# Fitting a helical minibinder to cobyrinic acid a,c-diamide synthase

This site on cobyrinic acid a,c-diamide synthase from Cyanophyceae posed a problem of mixed chemistry. Exposed leucines and a phenylalanine lay among charges of both signs, so a binder had to cover nonpolar surface without stranding the polar groups beside it. The structures and all effects on binding described here were computed, not measured.

Target sequence: MIISFNNLKGGCGKSTSSVHICRYLLDKGYLVALVDSDSQATSSRWMEQLNEGIVKPKVFRLTDPDLIIDELPLIARNMDYTIIDGAGGLAEVQRATLLLADVVLIPIQPSFLDIDASEEMIKAVRRARTIRNGLPLAYTFLTRIVPNTLLLKDSLEFLKTFEDVPLLSTVIPQRQIAADVMGQGYTLFDEKSRPAKDLVKAYTNLFREVLDGSSHHSPS

Starting binder, 85 residues: MTEERIRQVERILSAVENAQRDYMKPAYDFEDEYMERRAAGELSDEENDAALRILAVFKEIMDQYFAASDALFYLLILLREEARQ

This is the structural model for those sequences.
Amino acid sequence: MIISFNNLKGGCGKSTSSVHICRYLLDKGYLVALVDSDSQATSSRWMEQLNEGIVKPKVFRLTDPDLIIDELPLIARNMDYTIIDGAGGLAEVQRATLLLADVVLIPIQPSFLDIDASEEMIKAVRRARTIRNGLPLAYTFLTRIVPNTLLLKDSLEFLKTFEDVPLLSTVIPQRQIAADVMGQGYTLFDEKSRPAKDLVKAYTNLFREVLDGSSHHSPS
Amino acid sequence: MTEERIRQVERILSAVENAQRDYMKPAYDFEDEYMERRAAGELSDEENDAALRILAVFKEIMDQYFAASDALFYLLILLREEARQ
């Protein structure tokens, strides 16, 4: 199963989500690859910096659209899950991943431009579905939110109108601990503080929501 | 000839994507500044309305960049399929 994280604006927690779904799946005993397609290599560097004894996926860097098209299917053939950390935007690399992924996850931080830009990502998914006869499955989810703002309420109402790209009910809060664990050579699963445990629970709920929602197209 | 047309479209797509990236960064920087000033109560109603009109223009330009890169990408898919025949 190929799962891609795609967003339009950088800094929306895409790499954090990619790293943590890998760890979640590895802890369940699956064979996992991570494909880092971002020029800044945040997720592949995170994996390289992990302290000794921490489980990690097979890591690939594929930033060229032609290499993604040619090599991603070959990587995925040998894995239970292949996780793509997509670059920000809708460049050729990101559009290629929409043509190859089984599931696309779109993290959205509520902002005026990013909410409007999310419609463009949804249109790109719909176009890929026309070519691929209904694939990929796609979901949006909110990240880095401040609760009880008017912007959050408006974002929820807008995103809920897209029934063909459902908004997941799990929200990923903004927490400093996510940045701290990267610098320490850890994941959130390796950190025992209360803020880390709370964020792990949020991510675990997100991943269950996605994997249970997608299991009708089953990795069995 | 078909391979030369593919290279021409690839160069145009790359140029559009570079311009889009160079456009998107200052547009998001403007929005981030607006959001900070709005949260701090530093905007009059007139300043807020002007900022929202500017953001609406930025959205329209952003949509045009997405439409252009989308069209060029799928043109490349078509041309590459024709070259395989």

The binder met the target with two helices. The first reached the target's K9 and S111–L113, while the second ran past F112, D116 and E120 toward R95 and R127. Each variant was made from the best design so far, called the reference, and compared with it.

## F66->R/D70->E

F66->R/D70->E was expected to hurt binding. Binder F66 had rested against target L8, L90 and E120, and binder D70 had formed salt bridges with target R95 and R127. The variant had no reliable pose, so its contacts were unknown. A charge beside two leucines was a plausible cost, though the longer acid could also have mattered.

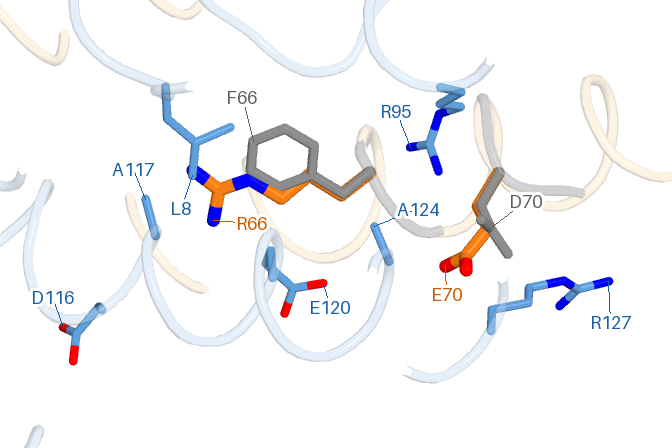
F66->R/D70->E overlaid on the reference pose near target L8, R95, E120 and R127, with old side chains gray, new ones orange and target residues blue. Here and below, any dashes link polar atoms that lie close in one sampled model; only those that persist from model to model count as bonds in the text.

## E17->R/E31->D/F66->R

With E17->R/E31->D/F66->R, the modelled interaction got much weaker. Binder E17 had hydrogen-bonded to the backbone of target E92, and binder E31 to target S111 and the backbone of F112 and L113. No dependable arrangement replaced these contacts. Arginine at binder position 66 was again suspect, but its effect could not be separated from the others.

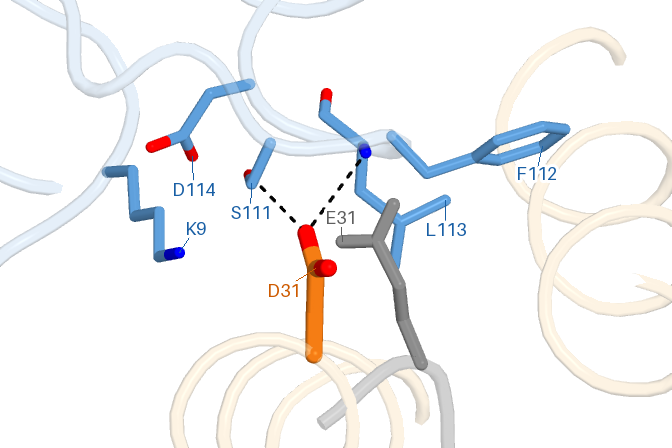
E31->D beside target K9, S111, F112 and L113.

## L52->M/K59->T/R80->I

L52->M/K59->T/R80->I weakened the modelled interaction and left the pose uncertain. Binder L52 had made no consistent contact, but K59 had lain against target D116 and R80 had paired with target E92. Removing two positive charges that faced acids probably cost electrostatic attraction.

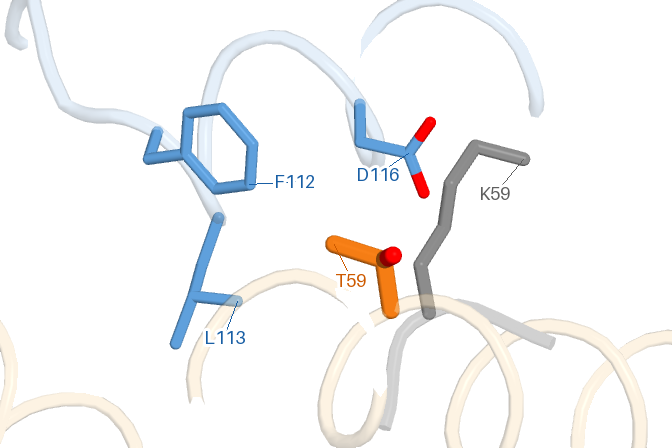
K59->T near target F112, L113 and D116.

## E31->K/D32->S/M62->Y

E31->K/D32->S/M62->Y was expected to hurt badly, and the binder could not be placed with confidence. Lysine could not accept hydrogen bonds from the target backbone as binder E31 had, and serine lacked the charge that had paired binder D32 with target K9. Tyrosine may also have crowded target A117, which binder M62 had touched.

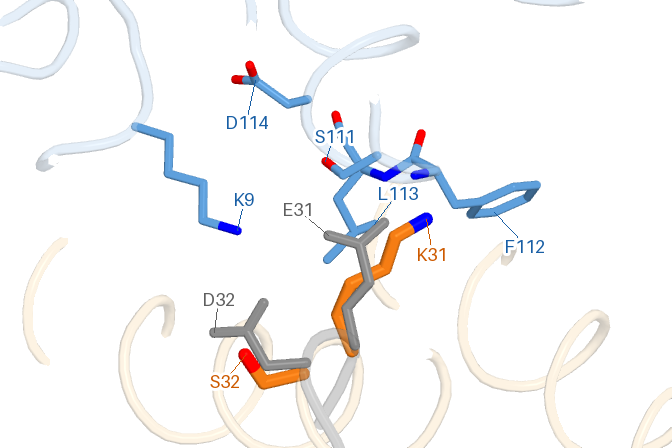
E31->K/D32->S overlaid on the reference pose beside target K9 and S111–D114.

## D32->Y/D70->Q/F73->R

The modelled interaction got weaker with D32->Y/D70->Q/F73->R, and no trustworthy pose emerged. The binder gave up the acids that had paired with target K9, R95 and R127. Its F73 had covered target E92, R95 and L99, and an arginine there may have been repelled by R95.

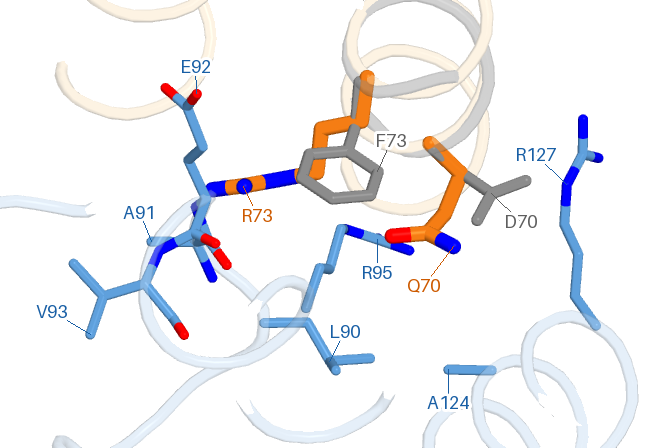
F73->R/D70->Q overlaid on the reference pose near target E92, R95 and R127.

## E31->D/F58->L/F73->Y

E31->D/F58->L/F73->Y was expected to help, and this variant became the reference. Binder D31 kept the glutamate's hydrogen bonds to target S111 and the F112–L113 backbone. This suited a carboxylate at the start of a target helix, where backbone amides lack partners. Binder L58 settled against target L113, which F58 had only grazed, while binder Y73 stayed on target E92 and R95 but left L99.

Closer packing on L113 may have contributed, though no mutation was tested alone. Aspartate was evidently tolerated at position 31, which shifted suspicion for the earlier E17->R/E31->D/F66->R result toward the arginines.

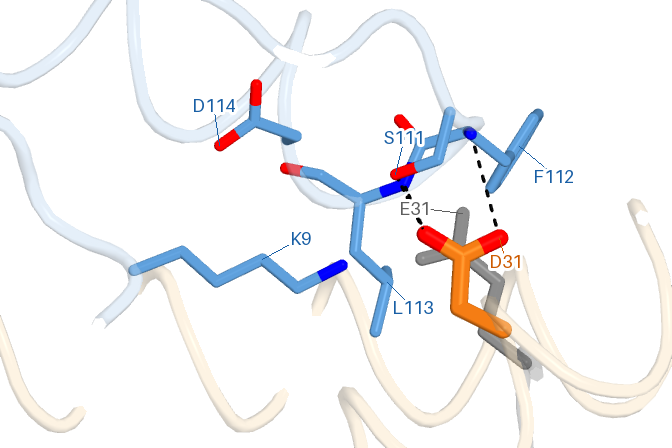
E31->D against target S111, F112 and L113, with K9 and D114 nearby.

## D31->S/Y73->D/I77->W

D31->S/Y73->D/I77->W made the modelled interaction far weaker, with no settled pose. Serine was probably a poor substitute for binder D31, whose carboxylate had bonded to several target groups at once. Aspartate at binder position 73 removed the ring and put an acid near target E92. Binder I77 had lacked a regular partner, so the tryptophan's role was unclear.

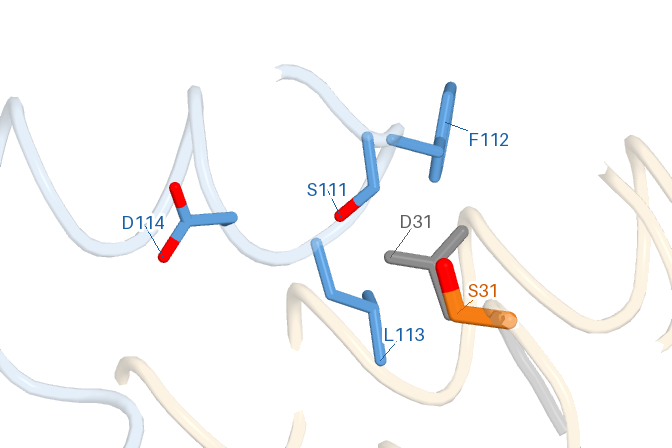
D31->S overlaid on the reference pose at target S111–D114.

## A56->I/F66->M

A56->I/F66->M was expected to hurt. Binder I56, like the alanine, hardly reached target F112. Binder M66 retained the phenylalanine's partners, target L8, L90 and E120, while binder M62 lost contact with target D116. These small changes did not fully explain the result, though a flexible methionine may have filled the space less well than a rigid ring.

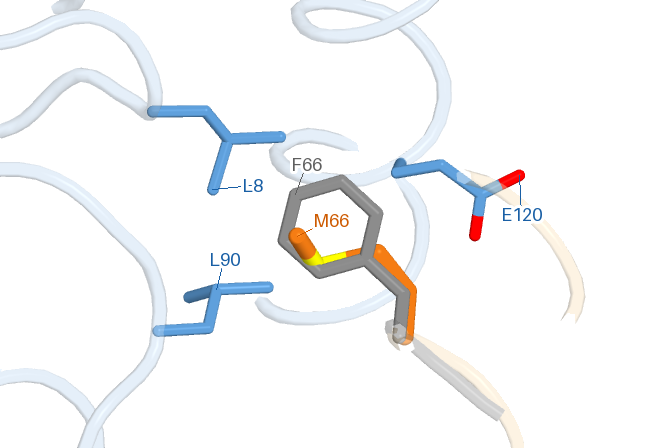
F66->M among target L8, L90 and E120.

## Y28->S/D63->Y

Y28->S/D63->Y left the modelled interaction about the same, and the reference was kept. Binder Y28 had covered target L8, K9 and L113, whereas serine reached only K9. Binder D63 had sat close to the like charge of target E120, and tyrosine instead lay against E120 and D116, hydrogen-bonding to the latter.

Elsewhere, binder D31, D32 and M35 gained contacts with target K9, Q109 and L151, respectively, while binder D31 and L55 lost packing against target S111 and L113. Gains and losses appeared to cancel.

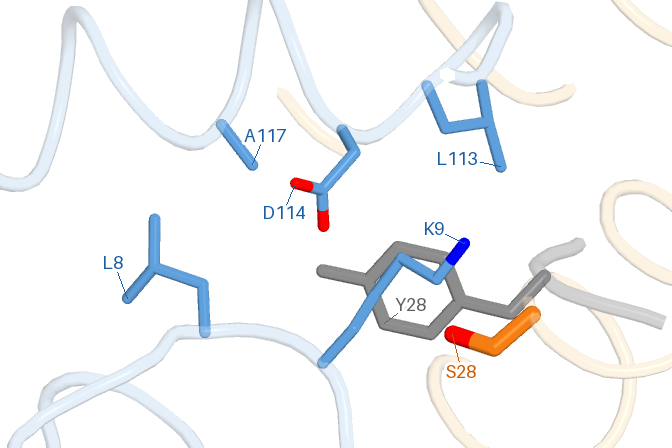
Y28->S near target L8, K9 and L113.

## A27->V/D70->Q/Y73->K

A27->V/D70->Q/Y73->K was expected to hurt severely and gave no credible pose. Binder A27 had only brushed target L113. The likelier costs were losing binder D70's salt bridges and replacing the Y73 ring with a positive charge next to target R95, much as in D32->Y/D70->Q/F73->R.

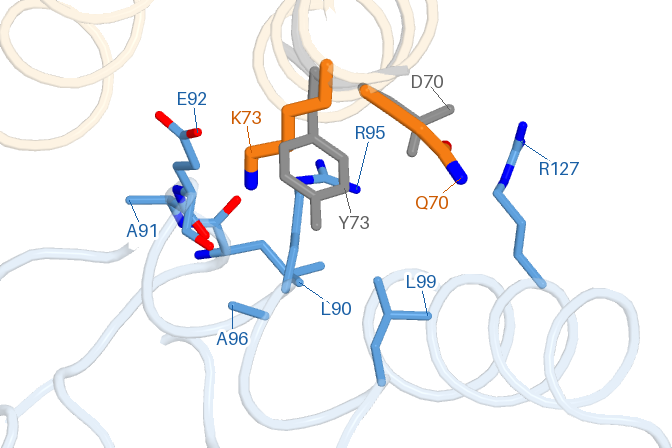
Y73->K/D70->Q overlaid on the reference pose near target E92, R95 and R127.

## D31->W/K59->H

Under D31->W/K59->H, the modelled interaction weakened sharply and the binder's position was unresolved. A bulky indole could not reproduce binder D31's hydrogen bonds at target S111–L113. Histidine, shorter and mostly neutral, was unlikely to preserve the salt bridge between binder K59 and target D116.

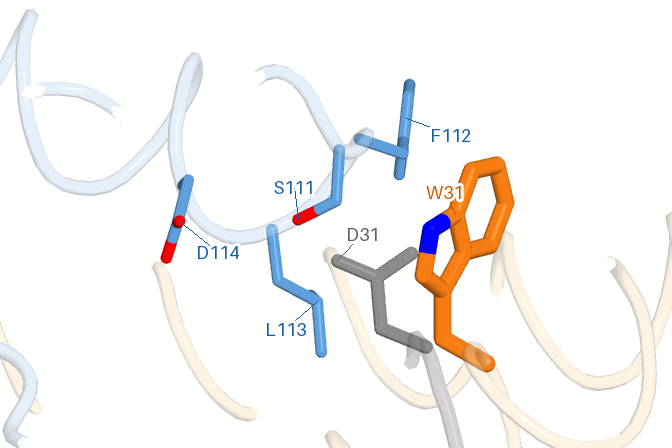
D31->W beside target S111, F112, L113 and D114.

## D31->E/D70->E/Y73->R

D31->E/D70->E/Y73->R was expected to hurt greatly, and its pose was unreliable. Glutamate at binder position 31 had made the same contacts as aspartate in the starting design, so it seemed an unlikely main cause. Suspicion fell on the longer acid facing target R95 and R127, and on another positive charge replacing the binder's ring beside R95.

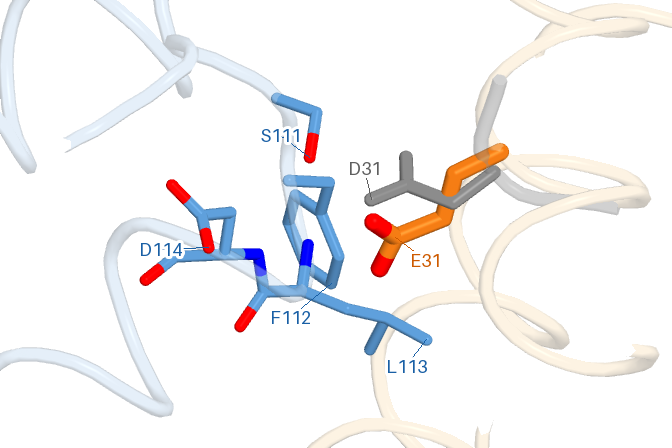
D31->E overlaid on the reference pose at target S111–D114.

## A27->R/L52->M/D63->E

A27->R/L52->M/D63->E left the modelled interaction much weaker, without a convincing placement. Binder A27 and L52 had only skimmed target L113 and L151, respectively, so the old contacts explained little. Arginine may have been too large for its spot, and glutamate may have brought binder position 63's negative charge nearer target E120.

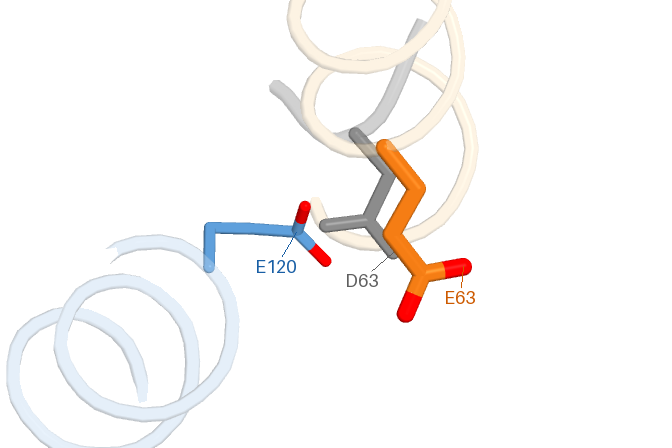
D63->E next to target E120.

## Y28->F/R38->A/D70->N

The modelled interaction got stronger with Y28->F/R38->A/D70->N, which became the reference. Binder F28 stayed on target K9 and L113, exchanging L8 for D114. Alanine at binder position 38 gave up the arginine's contact with target T149. Binder N70 traded salt bridges with target R95 and R127 for hydrogen bonds to R95 and E120.

An amide both donates and accepts hydrogen bonds, which may have suited a position between opposite charges, though the three mutations were not separated. Those salt bridges were thus dispensable here, suggesting that the earlier D70->Q variants suffered from side-chain length or their accompanying mutations.

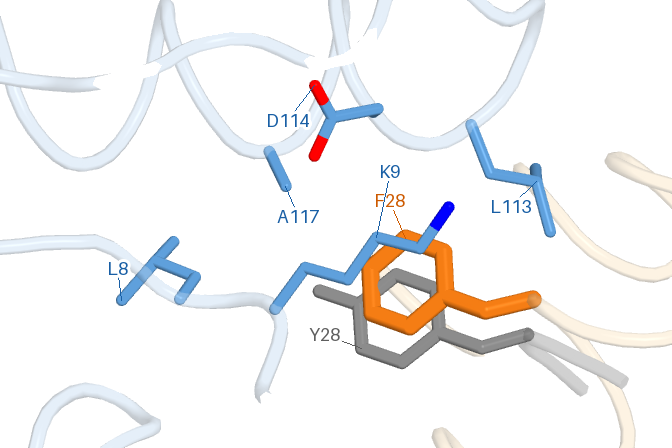
Y28->F near target K9, L113 and D114.

## E17->D/A39->F

E17->D/A39->F was expected to help and became the reference. Binder D17 touched target A91, as the glutamate had. Binder A39 had scarcely reached target P147, whereas phenylalanine lay against both P147 and L152. Binder Q20 also gained contact with target G89 and L90, including a hydrogen bond to the L90 backbone. The gain could have come from the added nonpolar contact, the adjustment around Q20, or both.

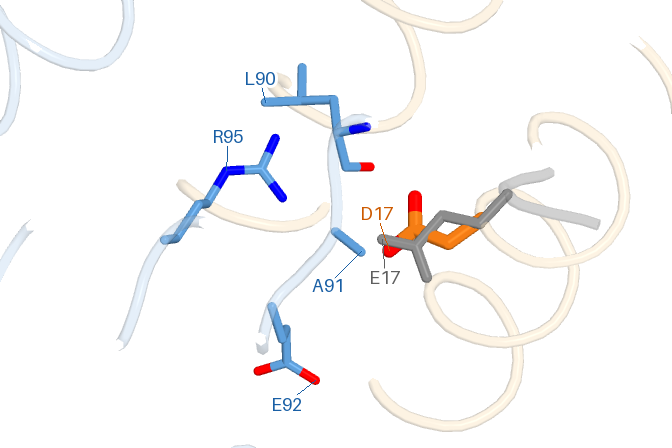
E17->D near target L90, A91 and E92.

## Q20->A/M24->L/F39->A

Q20->A/M24->L/F39->A weakened the modelled interaction. Binder A20 lost the hydrogen bond and hardly met target L90, binder L24 lost methionine's contact with target L8, and binder A39 no longer covered target P147 and L152. Binder S69 also lost its bond to the L90 backbone. New contacts from binder D17 to target L90 and binder F28 to target A117 apparently did not compensate.

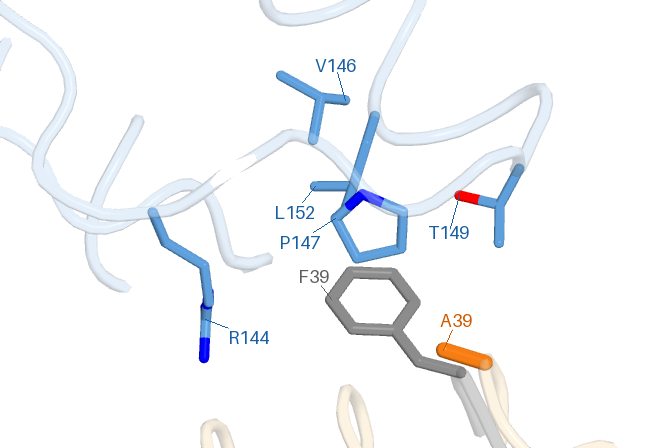
F39->A beside target P147, T149 and L152.

## The final design and what the target favored

The best design came from E17->D/A39->F and carried E17->D/Y28->F/E31->D/R38->A/A39->F/F58->L/D70->N/F73->Y in all. Its modelled interaction was far stronger than the starting design's, and its interface was predicted with confidence.

Final binder: MTEERIRQVERILSAVDNAQRDYMKPAFDFDDEYMERAFAGELSDEENDAALRILAVLKEIMDQYFAASNALYYLLILLREEARQ

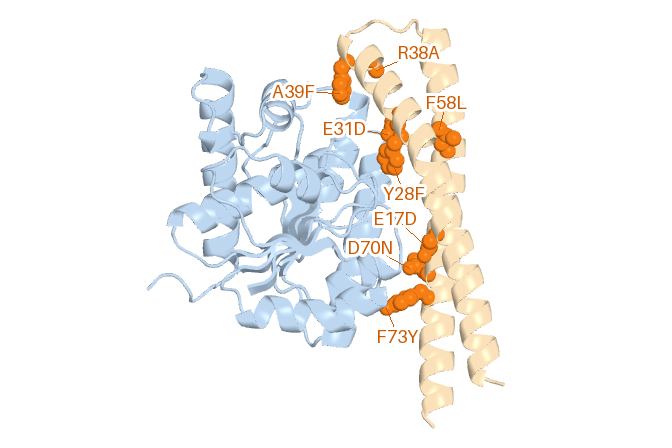
The final complex, with the target pale blue, the binder pale orange and side chains that differ from the start shown as orange spheres.

Because mutations came in groups, the preferences at single positions remained inferences. The predictions favored a carboxylate at binder position 31 against target S111–L113, with binder D32 paired to target K9, K59 to target D116 and R80 to target E92. Short polar side chains suited binder position 70, where the final asparagine bridged target R95 and E120, and binder Q20 supplied a hydrogen bond to the target's L90 backbone.

For packing, the predictions favored phenylalanine at binder position 66 against target L8 and L90, and an aromatic ring at 73 against target R95. Binder F28, L58 and M62 surrounded target L113, and binder F39 extended the interface to target P147 and L152.

The changes to avoid were those that recurred in variants predicted to bind more weakly: losing the acid at binder position 31 or 32, replacing K59, lengthening the side chain at 70, and putting a charge in place of the ring at 66 or 73.